# Side-chain edits to a minibinder against a Lactobacillales ATP-binding protein

This site poses a problem of mixed chemistry: aromatic and aliphatic side chains lie among charged groups and exposed backbone. A binder has to cover the nonpolar surface without stranding the polar groups beside it. The target was an ATP-binding protein from Lactobacillales, possibly a single domain, and the binder had 92 residues.

Target sequence: MAFNITSGPTATAQKVVLYGVEGIGKSTFASQFPDAVFIDIEGSTSNMDVKRMPSPRSWQMIMDEVEDVKQRQICQTLIIDSGDWAERKCKEHLAVLGKWTDSNNDYGAKYVALEKEFGQLVNKLSDVVEAGINVVVIAHAKLKKKEEPDQMGAYDRYQLKMEDKTGAMLKEWADIVLFANYETTIVTDSKTNSKKATGGQRVMFAAHHPGWDAKNRHNLPDKLPLEFGAIAHIFQKQVAPPVQTIPQPPVEQPQQEQATATATVETPQENQFSREPFSIDSGINSALAQLMTANEVTEDEIKALVAEKGYMPFETPVRDYPLDLVQGGLVAQWDKIFTDIKAKRAY

Starting binder: QPFFDLNPMGMGRYAVKAAQYFFERALRDPERERLAYAAYEYGRYTLERYIELSERRGDEEAVRFLREKQRELEELFREFERRMEELRRRRQ

Nothing was measured: all structures and effects on binding were computed. Each step was made on, and compared with, the best design so far, called the reference. Edits always refer to the binder.

## 1. R25Y

R25, in the binder's first helix, formed a salt bridge with target D320 and hydrogen-bonded to its backbone. With tyrosine there, predicted affinity was essentially unchanged, and the reference was retained. In a shifted pose, Y25 packed on and hydrogen-bonded to D320, suggesting that a neutral donor could replace the charge.

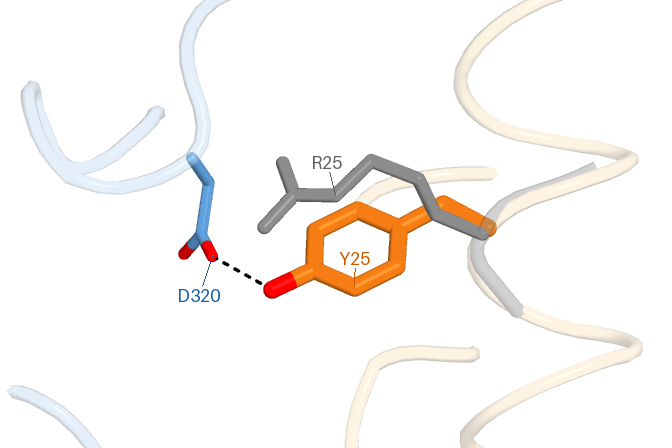
R25Y beside target D320, with the old side chain in gray, the new one in orange and target residues in blue. Throughout, dashed lines are the polar contacts of just the one model drawn; the text counts only contacts that most of the models share.

## 2. F4I, Y14L, E41N

F4, in the binder's N-terminal loop, nestled among target K309, Y311, L325, G329, L330, Q333 and I337. Binder Y14 lay against target Y311 and M312, and binder E41 touched target S58 and W59, near the like charge of E92. The variant was far less likely to bind, by the model, and was dropped. It had no reliable placement. Losing two aromatic rings may have weakened packing, but the edits were not separated.

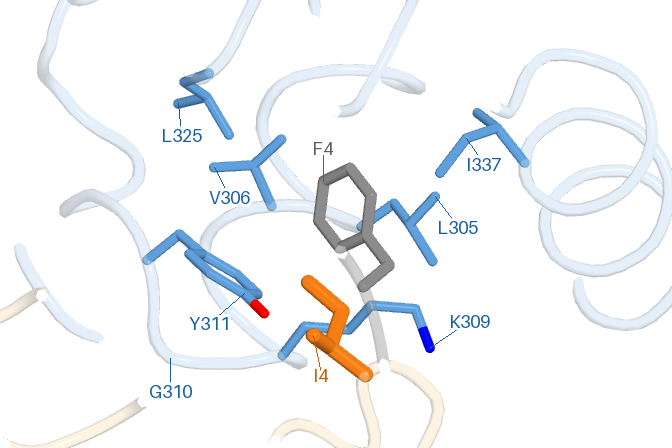
F4I with target residues including K309, Y311, L325 and I337.

## 3. Y50H

Y50, in the binder's second helix, only grazed target K309. Histidine left predicted affinity about level and was not kept. H50 made no lasting contact, while binder E41 gained a hydrogen bond to target H93. The tyrosine apparently contributed little.

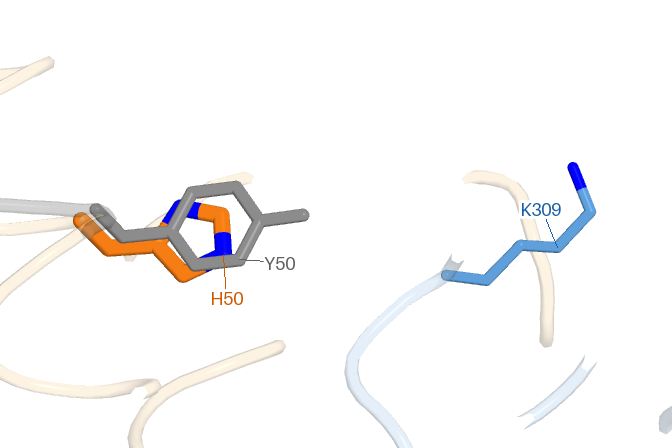
Y50H near target K309.

## 4. L6F, F22I, Y50P

Binder L6 rested on target Y311, binder F22 covered target M312, T316, D320 and P322, and binder Y50 sat at the interface's edge. Predicted affinity decreased sharply, so the reference stood. No dependable pose emerged. Proline could have disrupted the second helix, and isoleucine offers less surface than phenylalanine, but neither explanation was tested alone.

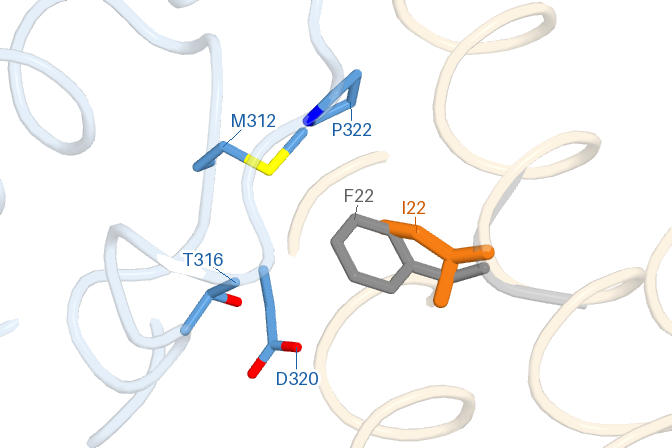
F22I with target M312, T316, D320 and P322.

## 5. L53K

L53, in the binder's second helix, had no consistent contact with the target. The lysine variant was expected to be a stronger binder and became the reference. The pose shifted, but K53 also lacked a steady partner, so its contacts did not explain the gain.

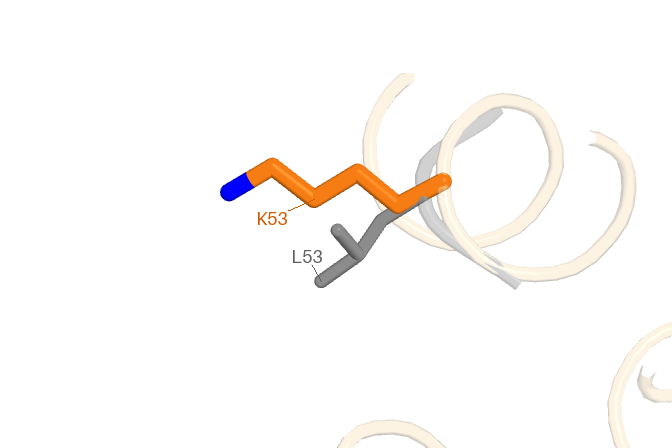
L53K, with no target residue close enough to be drawn.

## 6. L6D

L6, in the binder's N-terminal loop, lay against target Y311. Predicted affinity decreased with aspartate, and the edit was set aside. The binder took a different pose, in which D6 had no regular partner. In this design, apparently, nothing made up for the lost nonpolar contact.

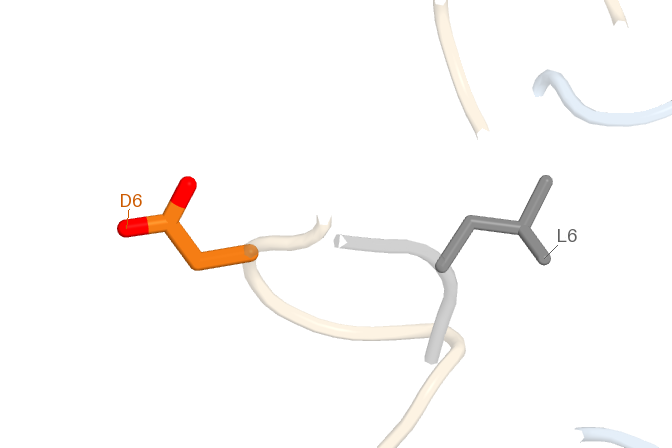
L6D, with no target residue within drawing range.

## 7. F4I, Y21W, Y42T

Binder F4 filled the pocket around target L330 and I337, and binder Y21 leaned on target P322. Binder Y42 touched target E22, A307 and G310 through P313, hydrogen-bonding to the A307 backbone. The variant was expected to be a much weaker binder and was discarded. It could not be placed with confidence. Shrinking two well-packed rings was a plausible cause, although the tryptophan could also have contributed.

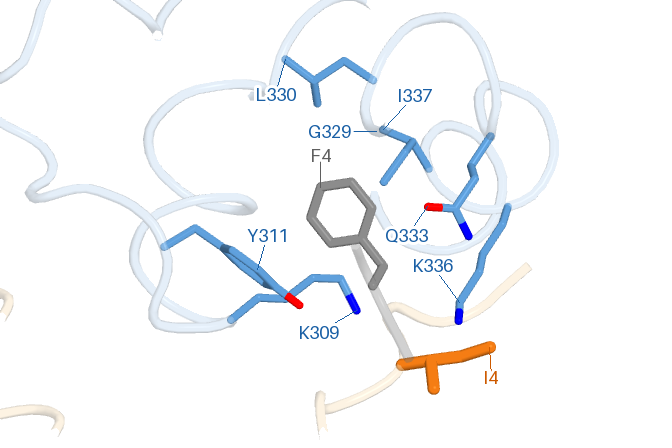
F4I with target residues including Y311, G329, L330 and I337.

## 8. P2D, E31Q, A39L

Binder P2 brushed target Q333, binder E31 had no steady contact, and binder A39 just reached target P313. By the model, binding became far less likely, and the reference remained. No convincing pose was found. The sparse original contacts did not account for so large a loss.

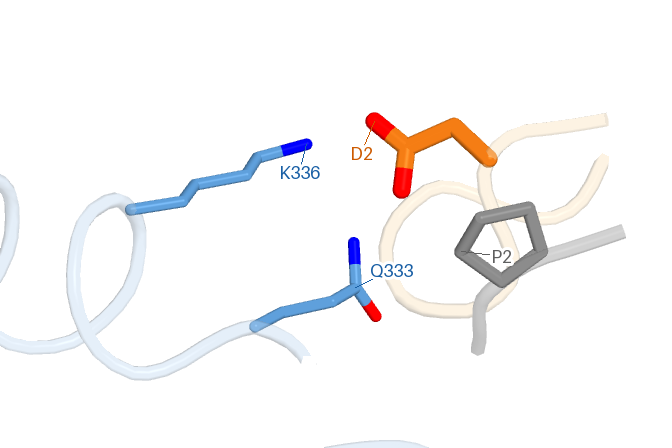
P2D near target Q333 and K336.

## 9. F3E, Y21M, A38Y

Binder F3 lay across target Y311, D324, L325, G328 and G329, with backbone hydrogen bonds to Y311 and Q333. Binder Y21 touched target P322, and binder A38 skimmed target P313 and E315. Predicted affinity decreased steeply, and the edits were not kept.

In the shifted pose, M21 still met P322 and Y38 packed on P313 and E315, but E3 kept only the backbone bond to Y311. A carboxylate probably suited this largely nonpolar patch beside D324 poorly, though its effect was not isolated.

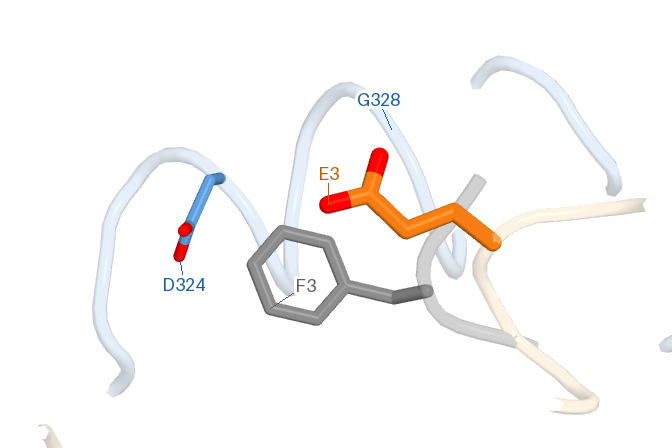
F3E near target D324 and G328.

## 10. D5P

D5, in the binder's N-terminal loop, formed a salt bridge with target K336. The proline variant was far less likely to bind, by the model, and was rejected. Its placement was uncertain. Proline removes both the charge and the backbone NH and restricts the loop's shape, any of which could have mattered.

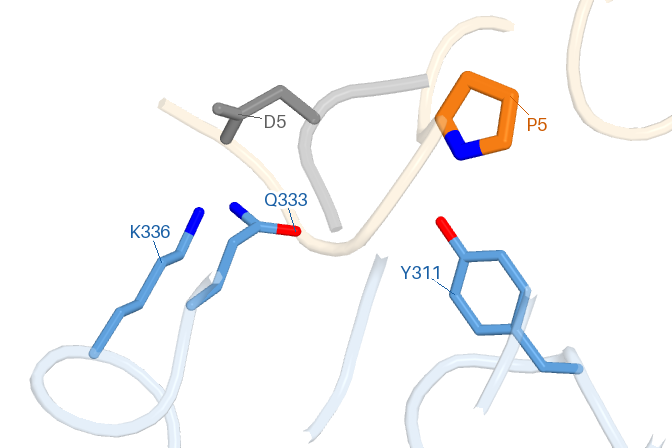
D5P with target Y311, Q333 and K336.

## 11. F3L

Binder F3 spanned the target patch from Y311 to G329. The leucine variant was expected to bind about equally well and did not replace the reference. L3 lost contact with target D324 and G328, but kept the packing on Y311, L325 and G329 and the backbone bonds to Y311 and Q333. Aromaticity therefore seemed dispensable here.

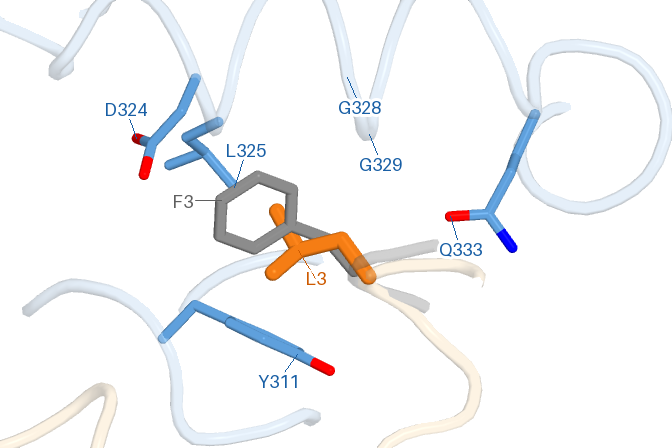
F3L with target Y311, D324, L325, G328, G329 and Q333.

## 12. F4Y

Binder F4 occupied the pocket lined by target Y311, L325, L330 and I337. Adding a hydroxyl greatly decreased predicted affinity, and phenylalanine stayed. The variant had no trustworthy pose. The pocket probably demanded a close nonpolar fit, with no room or partner for the hydroxyl. Such selectivity would also agree with both F4I combinations.

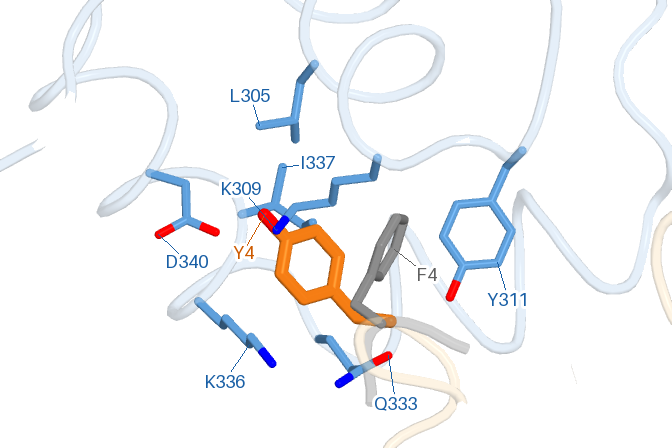
F4Y with target residues including L305, K309, Y311 and I337.

## 13. R34M

R34, in the binder's second helix, lay along target S44, T45, S46 and N47. With methionine, the design was expected to be a far weaker binder, so arginine was retained. No reliable complex was obtained. Methionine is long and flexible but lacks arginine's charge and hydrogen-bond donors, which this polar stretch may have favored.

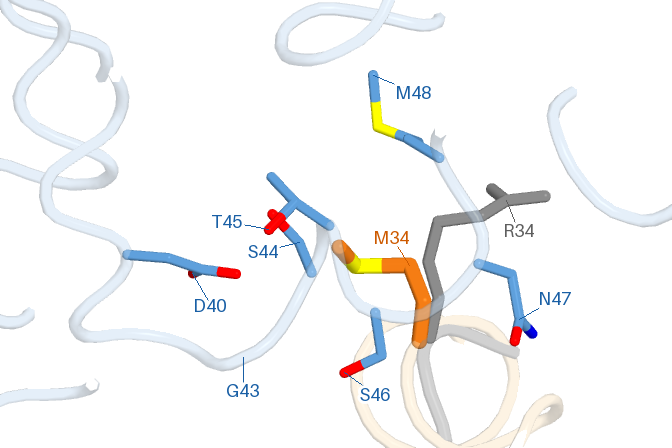
R34M with target residues including D40, S44, T45, S46 and N47.

## 14. A39V, Y42F, T46I

These positions shared a face of the binder's second helix. A39 and T46 lightly touched target P313 and G310, respectively. Y42 packed on target E22, A307 and G310 through P313, and hydrogen-bonded to the A307 backbone. Predicted affinity increased, and the variant became the reference.

The pose shifted, with V39 packing on P313 and I46 on G310. F42 gave up the hydrogen bond and the E22 contact but kept the rest, and binder L35 gained contact with target T316. Fuller nonpolar coverage was the likely benefit, although no single edit could be credited.

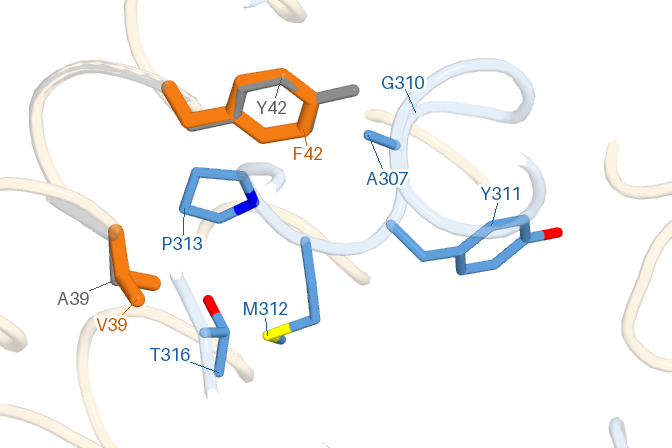
Y42F and A39V with target A307, G310, Y311, M312, P313 and T316.

## 15. M11I

M11, in the binder's first helix, packed against target G310 and Y311. Predicted affinity barely moved with isoleucine, and the reference was unchanged. In a shifted pose, I11 kept only Y311, and binder I46 also lost G310. Meanwhile, binder P8 reached target I186 and A197, and binder Y14 hydrogen-bonded to target D324. Gains and losses may have cancelled.

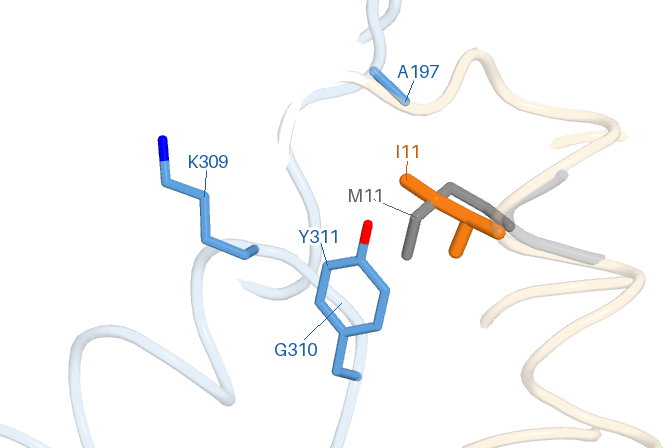
M11I with target A197, K309, G310 and Y311.

## 16. L6D

Binder L6 still rested on target Y311, now in a design carrying V39, F42 and I46. The aspartate variant was more likely to bind, by the model, and became the reference.

D6 only grazed target A197, but the pose shifted. Binder F4 exchanged its backbone bond to target Q333 for bonds to Y311 and K336 and lost contact with L325. Binder F3 lost its backbone bond to Y311, and binder R34 gained packing on target E42. Since the same edit decreased predicted affinity in step 6, the gain probably came from a rearrangement that depended on the edited second helix.

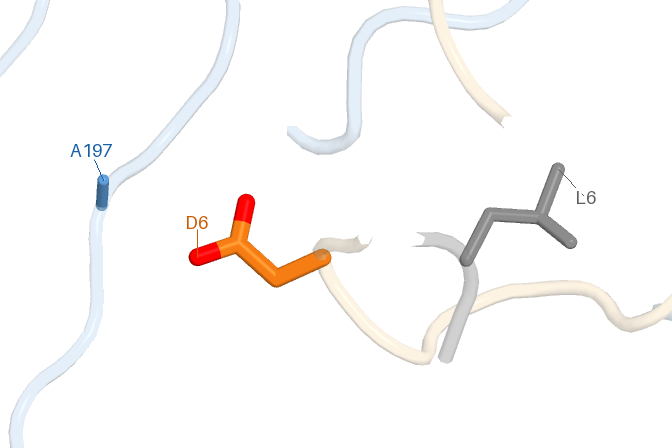
L6D near target A197.

## 17. F3I

Binder F3 packed on target Y311, D324, L325, G328 and G329, with a backbone bond to Q333. Isoleucine caused a large decrease in predicted affinity and was not adopted. In a shifted pose, I3 made only a backbone bond to Y311, while binder F4 lost its bonds to target Y311 and K336. Leucine had been tolerated in an earlier reference, so isoleucine's branching next to the backbone may have prevented it from settling onto the patch.

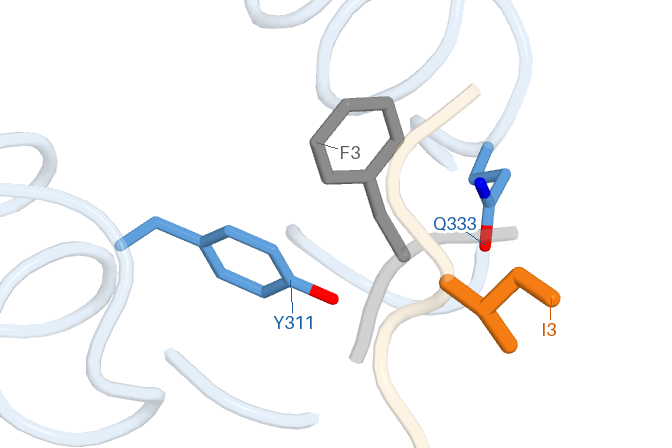
F3I with target Y311 and Q333.

## The final design and what the target favors

The best design came from step 16 and carried L6D, A39V, Y42F, T46I and L53K. It had a confidently modelled interface and was expected to be a much stronger binder than the starting design.

Final binder: QPFFDDNPMGMGRYAVKAAQYFFERALRDPERERLAYAVYEFGRYILERYIEKSERRGDEEAVRFLREKQRELEELFREFERRMEELRRRRQ

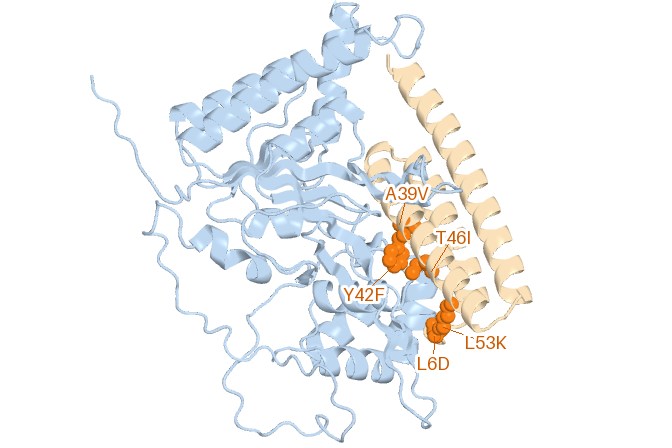
The final complex, with the target in pale blue, the binder in pale orange and side chains that differ from the start as orange spheres.

The predictions favored a nonpolar anchor around target Y311, with phenylalanine at binder position 4 and phenylalanine or leucine at position 3. Binder M11, Y14, Y21 and F22 extended the packing over target G310 to M312 and P322, though only position 11 was varied alone. On the second helix, V39, F42 and I46 were favored as a set against target G310 through P313.

Around this core, the predictions favored polar partners. Binder K17 paired with target D324, and binder R25 and R32 with target D320, where tyrosine also served at position 25. Binder R34 ended in a salt bridge with target E42. The benefits of binder D6 and K53 appeared indirect, and that of D6 depended on its background.

The clearest edits to avoid, by the model, were F3I, F4Y, D5P and R34M: early branching on the shallow patch, a hydroxyl in the nonpolar pocket, proline beside the anchor, and a nonpolar side chain facing the polar stretch.